# Substitutions in a minibinder against a germin-like protein

The target is a germin-like protein from a flowering plant, and the sequence used may cover only one domain.

Target sequence: MSSRMSAWFVVNVVLLSMHLVSASDSDPLQDYCIPNPELSSLFPSSCKNSSLVTVDDFVFSGIKSPGDSMKTGFSSIPVGSSAFPGLNTLGMSFVRADFEPGGINVPHYHPRATEVAFVLEGTIYSGFVDSRNRVFAKVLEKGEVMVFPRGLLHFQMNVGDTTATILGSFNSQNPG

Starting 64-residue binder: MITVEVYIDKDGNRKTVIIIFYFDEDPDIIKYKVITVTLTRDKDGKLTYEIKEEDFKERRRDLR

A model of the two together, with the target as the first chain:
């Protein structure tokens, strides 16, 4: 077997595949796509005419206050693209979570997204479990941030004596 | 498998127990981690916390 021809072919295939991967990466072809409310039941992928798009399509005001149900000591307001149409096609969503002292967001996961959780108020015992069942957990203070890698079980518990607030961000408009 | 249990102990402390079960190559061996979060109110009404992590390795036939 000619080693010089095989090596030359392998190098060219690797270089070509590197260019193809870079050239084939999906970039947005448009700045945004606000779902058309009049046609969304018939044409769920249709975008609102750009002349009808306003600043309010990109603003969400539904997390100015915590959620209503505090019976378990925990409330969550998820903000995905269905609740906030301006997120459509933009690859992001977020959640506001509020915890009374001792309140817990029991182990859960997001199959389609990594979460970055920012402690806005209070003291949160926060952790995740990796695919080898190793636990990464720490008590976080206001201003600290924790990453929960995609698809991993994670939990949060308020271990402080006041209400705690977390803002979570996801790299998917529908994290699951 | 992960389980969570919340209860009030005899002294009035709130306990949250998180149990994480590990798969072992030997099917007769169960490994698990127990995380116990204890919330205690002191005499001034201040809430304090203690977090205890324990690792266990037991033979399946010895568990009940």
């Amino acid at each position: 077997m000619s080693s010089r021809m095989s090596a030359w072919f392998v190098v060219n295939v690797v270089l070509l595949s590197m260019h193809l991967v870079s050239a084939s990466d999906s970039d947005p072809l448009q700045d945004y796509c606000i779902p058309n409310p009049e046609l969304s039941s018939l044409f769920p992928s249709s975008c609102k005419n750009s002349s009808l798009v306003t600043v309010d399509d990109f603003v969400f005001s539904g997390i100015k206050s915590p959620g209503d149900s505090m019976k378990t000591g925990f409330s969550s307001i998820p903000v995905g693209s269905s609740a906030f149409p301006g997120l459509n096609t933009l690859g992001m969503s977020f959640v506001r979570a509020d915890f009374e002292p001792g309140g817990i967001n029991v182990p859960h996961y997001h199959p389609r997204a990594t979460e970055v959780a920012f402690v806005l108020e209070g003291t949160i015992y926060s952790g995740f479990v990796d695919s080898r069942n190793r636990v990464f957990a720490k008590v976080l203070e206001k201003g600290e941030v924790m990453v929960f890698p995609r698809g991993l079980l994670h939990f949060q518990m308020n271990v402080g004596d006041t209400t705690a607030t977390i803002l979570g961000s996801f790299n998917s408009q529908n994290p699951g | 498998m992960i389980t969570v249990e919340v209860y009030i102990d005899k002294d009035g402390n709130r306990k949250t127990v998180i149990i994480i079960f590990y798969f072992d190559e030997d099917p007769d061996i169960i490994k698990y981690k127990v995380i116990t979060v204890t919330l205690t109110r002191d005499k001034d009404g201040k809430l304090t916390y203690e977090i205890k992590e324990e690792d266990f390795k037991e033979r399946r036939r010895d568990l009940r």

The site is a largely hydrophobic surface of strands and loops, including target Pro107, Tyr125, Phe155 and Met157, with Asn133 and Asp161 as polar landmarks. The binder meets it with four strands. All structures and binding outcomes here are predicted by computation, not measured. Each variant is built on, and compared with, the working design, the best so far.

## I2Q/R14M/L39F

Binder Ile2 rests on target Pro107 and Leu153, Arg14 hydrogen-bonds to the backbone of target Gly102, and Leu39 touches target Met157 and Val159. The variant is predicted to bind far less strongly. No reliable pose emerges, and the effects of the three substitutions cannot be separated.

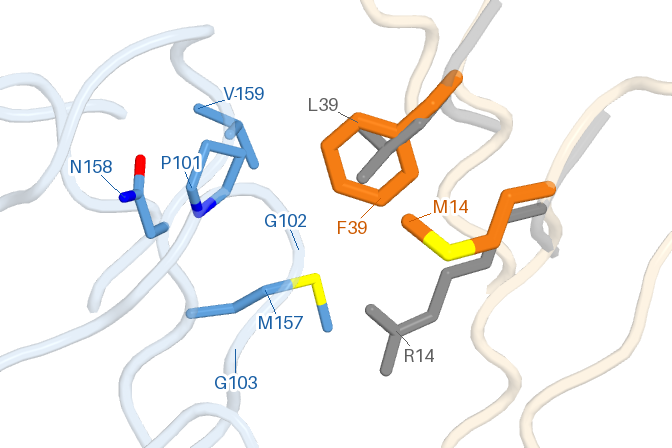
L39F and R14M near target Gly102, Met157 and Val159, with old side chains gray, new ones orange and target residues blue. These views use one predicted model apiece and draw its polar contacts as dashes; a bond that most other predictions lack is treated as absent in the text.

## D24L

Binder Asp24, in strand 2, has no steady target contact. With D24L, the modeled binder appears to bind much less tightly. Its placement becomes uncertain, which the contacts do not explain.

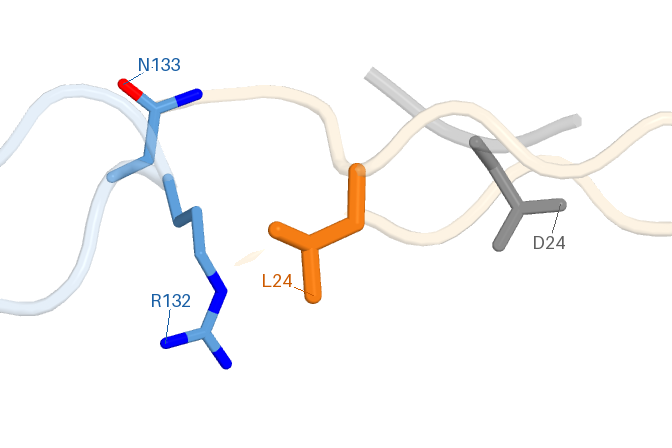
D24L, overlaid on the earlier pose, near target Arg132 and Asn133.

## T16V/L39I/E53R

Binder Thr16 and Leu39 share target Met157, Leu39 also meets target Val159, and Glu53 grazes target Tyr125. Predicted binding deteriorates sharply. There is no dependable pose to show whether the altered shapes or the reversed charge matter.

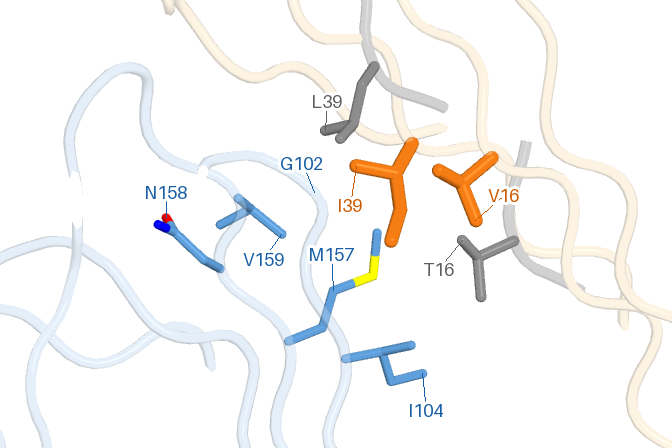
L39I and T16V, overlaid on the earlier pose, near target Met157 and Val159.

## M1G/I2T/R14K

Binder Met1 has no steady contact, Ile2 touches target Pro107 and Leu153, and Arg14 bonds to target Gly102. The modeled complex suggests tighter binding, and this becomes the working design. Thr2 keeps the packing and Lys14 the hydrogen bond. Binder Leu47 gains a backbone hydrogen bond to target Asp161, and binder Phe56 reaches target Asn133. Better overall seating may be responsible, but no single substitution can be credited.

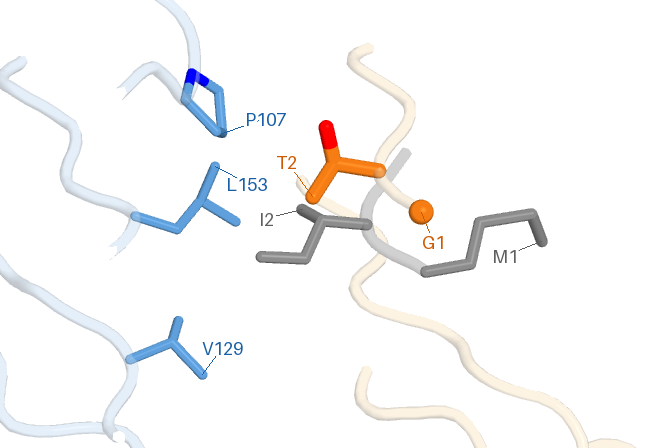
I2T and M1G near target Pro107, Val129 and Leu153.

## L47Q

Binder Leu47, in strand 4, lies against target Asp161 and bonds to it through the backbone. The variant is predicted to bind about as strongly and is not retained. Gln47 hydrogen-bonds to the backbone of target Val159 and Gly160, but binder Arg41 loses a salt bridge to target Asp161. These changes may offset each other.

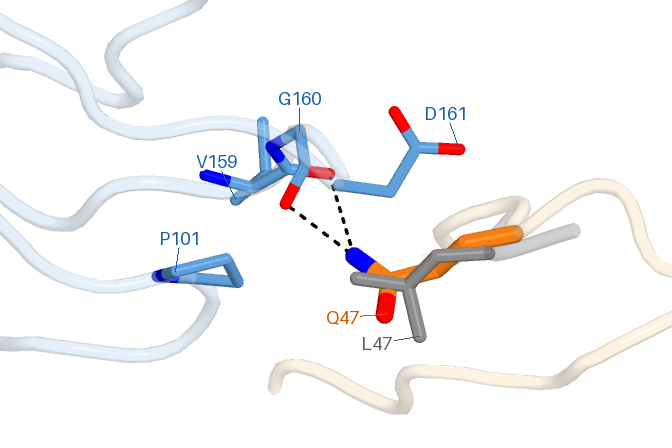
L47Q beside target Val159, Gly160 and Asp161.

## T2I/K33H/L47Q

Binder Thr2 touches target Pro107 and Leu153, Lys33 touches target Val135, and Leu47 meets target Asp161. With these substitutions, modeled binding appears just as tight, and the working design stands. Ile2 keeps only target Pro107, His33 stays on target Val135, and Gln47 adds a bond to the backbone of target Gly160. Packing lost at target Ile104 and Val106 may cancel any gain.

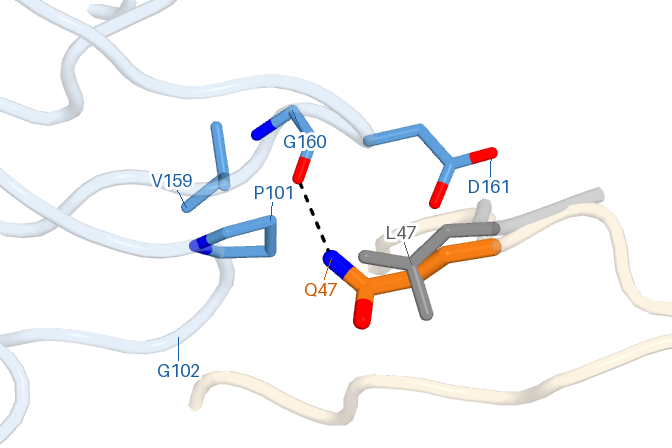
L47Q near target Gly160 and Asp161.

## E25D

Binder Glu25 sits in a loop without steady target contact. Predicted binding remains comparable, and the substitution is not kept. Asp25 preserves the charge and likewise stays clear of the target.

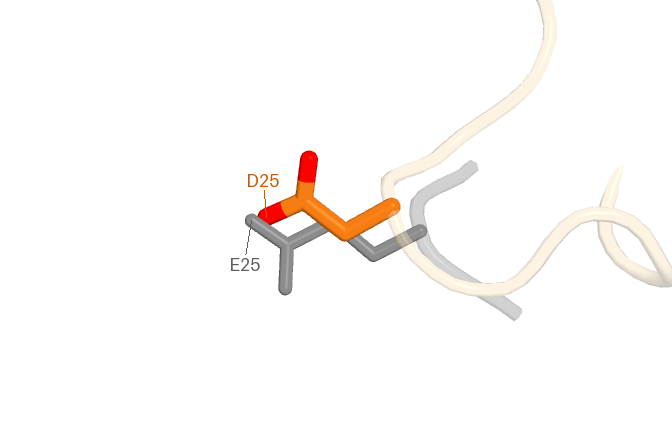
E25D, with no target residue close enough to draw.

## I18V/K33R/L47Y

Binder Ile18 lies on target Ile104 and Phe155, Lys33 on target Val135, and Leu47 on target Asp161. The model suggests essentially unchanged binding, so the working design stays. Val18 loses its contacts, Arg33 bonds to the backbone of target Asn133, and Tyr47 remains on target Asp161. Binder Lys15, Val17 and Ile19 take over contacts from their even-numbered neighbors, so strand 2 may compensate by shifting register.

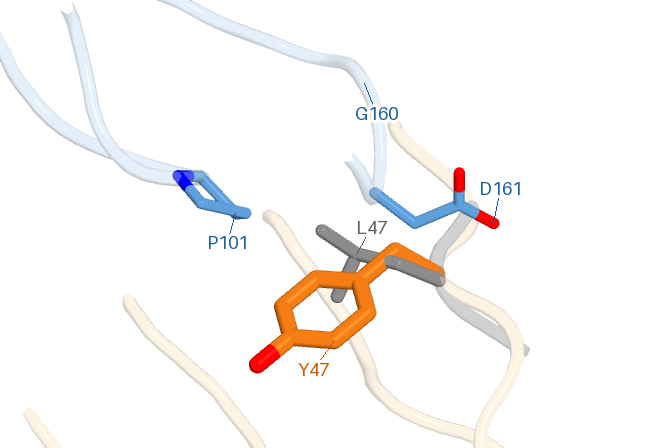
L47Y near target Pro101, Gly160 and Asp161.

## K43A

Binder Lys43 is a loop residue with no steady target contact. The variant is expected to bind about as strongly and is set aside. Ala43 makes no lasting contact either, suggesting that this charge is dispensable.

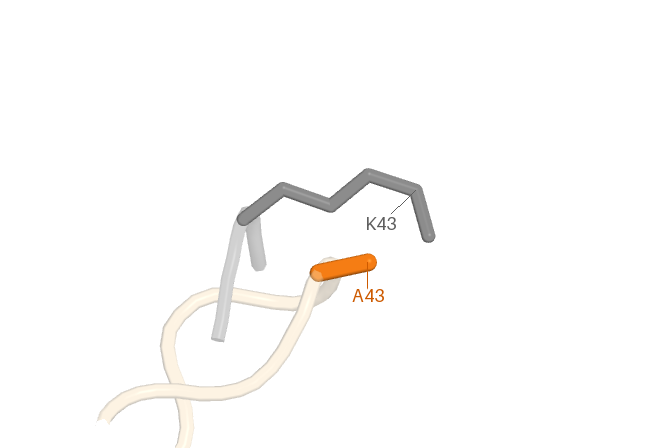
K43A, with no target residue near enough to show.

## L39F/L47V/Y49N

Binder Leu39 touches target Met157 and Val159, Leu47 meets target Asp161, and Tyr49 covers target Val139 and Val159. With these substitutions, predicted binding is much less tight. Phe39 additionally reaches target Gly102, but Val47 lacks the backbone bond to target Asp161. Asn49 bonds to the backbone of target Val159 while giving up target Val139. The new bond may be poor compensation for an aromatic ring over hydrophobic side chains, although Y49N is not tested alone.

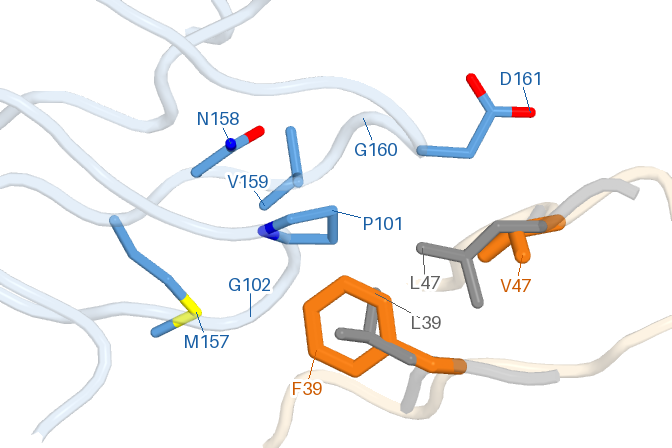
L39F and L47V near target Met157, Val159 and Asp161.

## Y22W/V37L/L47V

Binder Tyr22 touches target Asn133, Val37 spans target Tyr125 and Met157, and Leu47 meets target Asp161. Computed binding deteriorates greatly. Trp22 keeps its partner, while Leu37 trades target Tyr125 for Val159. Target Asp161 loses both the backbone bond from binder position 47 and the salt bridge from binder Arg41. A poorer fit of the larger side chains or the loosened hold on this loop could contribute.

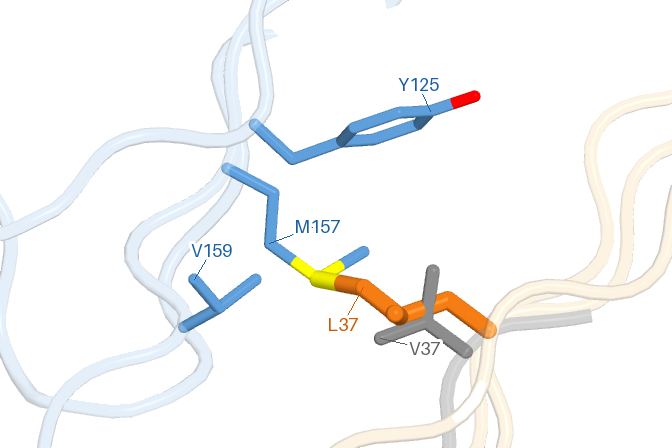
V37L among target Tyr125, Met157 and Val159.

## G45R

Binder Gly45, in strand 4, only brushes target Asp161. The modeled complex suggests no real change in binding, and the substitution is dropped. Arg45 forms no steady contact despite its complementary charge. Binder Leu47 loses its backbone bond to target Asp161, which therefore seems inessential.

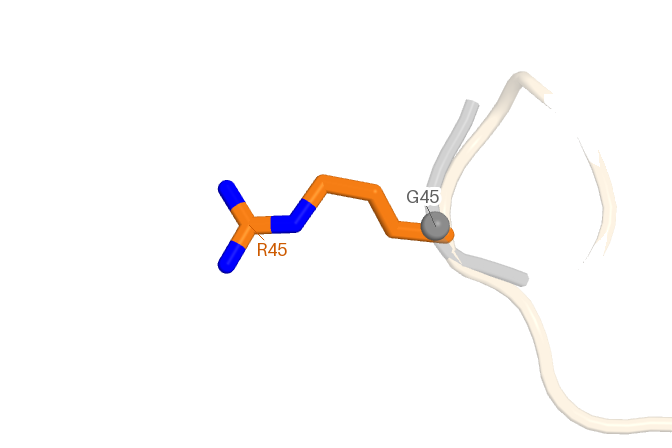
G45R, with no target residue within drawing range.

## K46R

Binder Lys46 also lies at the fringe of target Asp161. The variant is predicted to bind about as strongly and is not adopted. Arg46 is equally peripheral, which probably explains the lack of effect.

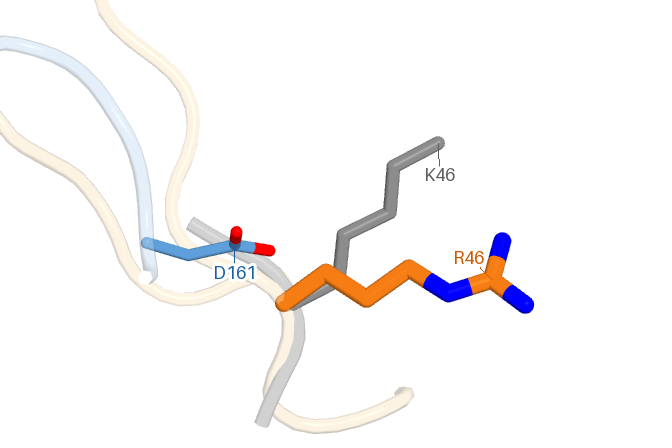
K46R near target Asp161.

## T2I/K14M/I51Y

Binder Thr2 touches target Pro107 and Leu153, Lys14 bonds to target Gly102, and Ile51 rests on target Tyr125. With these substitutions, the modeled binder appears to bind far less tightly. No convincing pose is found. Since Ile2 is tolerated in other designs, suspicion falls on Met14, which lacks a side-chain hydrogen-bond donor, or on the bulky Tyr51.

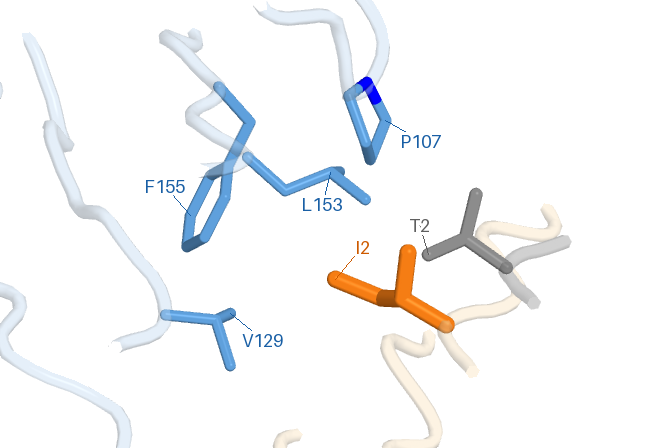
T2I near target Pro107, Leu153 and Phe155.

## T2M/V4Y/I51F

Binder Thr2 contacts target Pro107 and Leu153, Val4 contacts target Val106 and Pro107, and Ile51 contacts target Tyr125. Predicted binding deteriorates markedly. Yet each new side chain reaches further: Met2 to target Val129 and Phe155, Tyr4 to target Ile104, and Phe51 to target Val139. Binder Ile18 loses target Ile104, so the added bulk may displace existing packing.

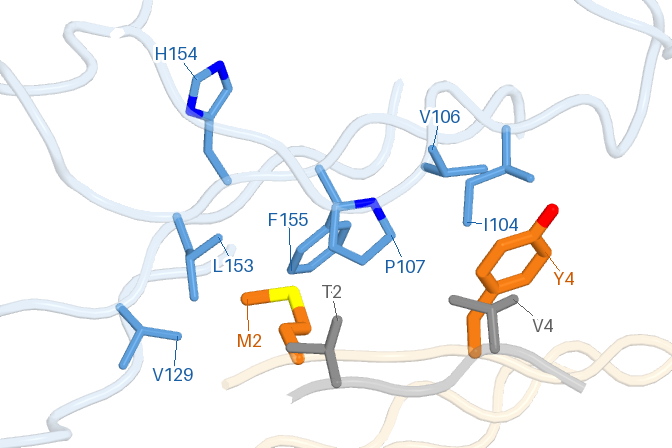
T2M and V4Y near target Ile104, Pro107, Val129 and Phe155.

## K33R/I35F/G45S

Binder Lys33 lies on target Val135, Ile35 lies on target Tyr125, and Gly45 skims target Asp161. The model suggests looser binding. Arg33 and Ser45 keep the old contacts, whereas Phe35 leaves target Tyr125 for Val135. Positions 33 and 45 accept substitutions in other variants, making Phe35 the likeliest cause, though it is not isolated.

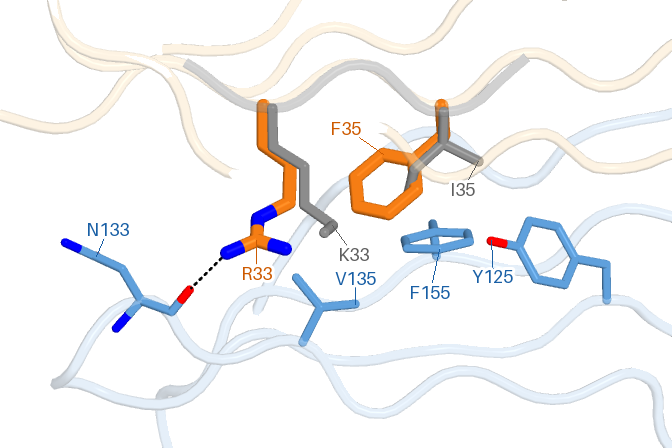
I35F and K33R near target Tyr125, Val135 and Phe155.

## D9Y/E25D/L47Q

Binder Asp9 and Glu25 have no steady contacts, while Leu47 meets target Asp161. The variant is predicted to bind more strongly and becomes the working design. Asp25 hydrogen-bonds to target Asn133 and Gln47 to the backbone of target Gly160, but Tyr9 makes no steady contact. The pose shifts: binder Lys15 replaces Lys14 at target Gly102, Val17 reaches target Met157, and Val6 replaces Val4 on target Val106. E25D and L47Q are each neutral alone, so the gain may depend on Tyr9 or on the combination.

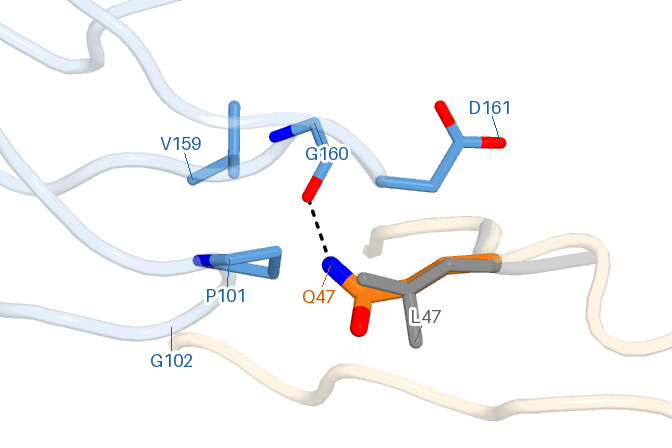
L47Q beside target Val159, Gly160 and Asp161.

## K33H

Binder Lys33, in strand 3, rests on target Val135. With K33H, the modeled binder appears to bind more tightly, and the substitution is kept. His33 has the same partner and binder Phe56 leaves target Asn133, so the contacts offer little explanation. A compact, mostly uncharged ring may suit the valine better, although the neutral result for T2I/K33H/L47Q suggests that context matters.

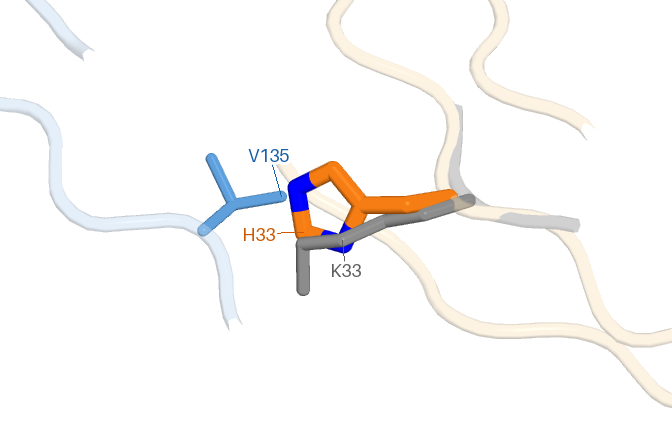
K33H against target Val135.

## The final design

The best design carries M1G/I2T/D9Y/R14K/E25D/K33H/L47Q and is predicted to bind far better than the start, with a confidently modeled interface.

Final sequence: GTTVEVYIYKDGNKKTVIIIFYFDDDPDIIKYHVITVTLTRDKDGKQTYEIKEEDFKERRRDLR

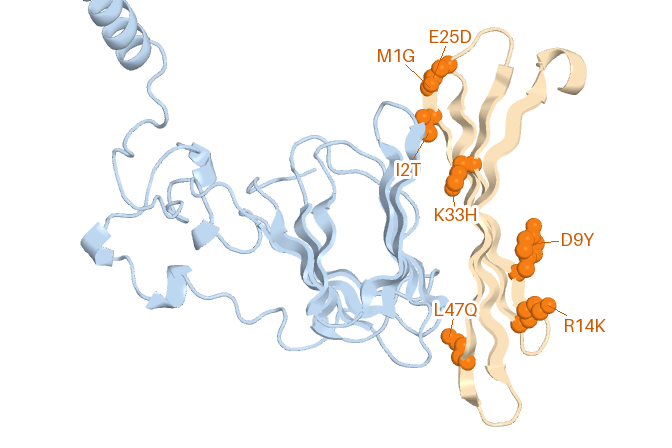
The final complex, with the target pale blue, the binder pale orange and side chains that differ from the start as orange spheres.

## What the predictions favor

The predictions favor a hydrophobic sheet laid across the target. In binder strand 2, Val17 meets target Met157, while Ile19, Phe21 and Phe23 together cover target Ile104, Pro107, Val129 and Phe155. Aliphatic binder residues Ile35, Val37, Leu39 and Ile51 cover target Tyr125, Met157 and Val159, and aromatic Tyr49 spans target Val139 and Val159. Small side chains at binder positions 2, 4 and 6 suffice for target Leu153, Pro107 and Val106.

Around this core, the favored design places polar side chains. Binder Lys15 and Gln47 bond to the target backbone at Gly102 and at Val159 and Gly160, respectively. Binder Asp25 bonds to target Asn133, Glu53 bonds to target Tyr125, and His33 rests on target Val135.

The predictions disfavor leucine at binder position 24. Variants with aromatic residues at 4, 35, 39 or 51, methionine at 14, tryptophan at 22, leucine at 37, isoleucine at 39, valine at 47 or asparagine at 49 also fare poorly, though each of these is tested only in combination. Arginine at 45 or 46 brings no predicted gain, and reaching more of the target with larger side chains does not by itself improve modeled binding.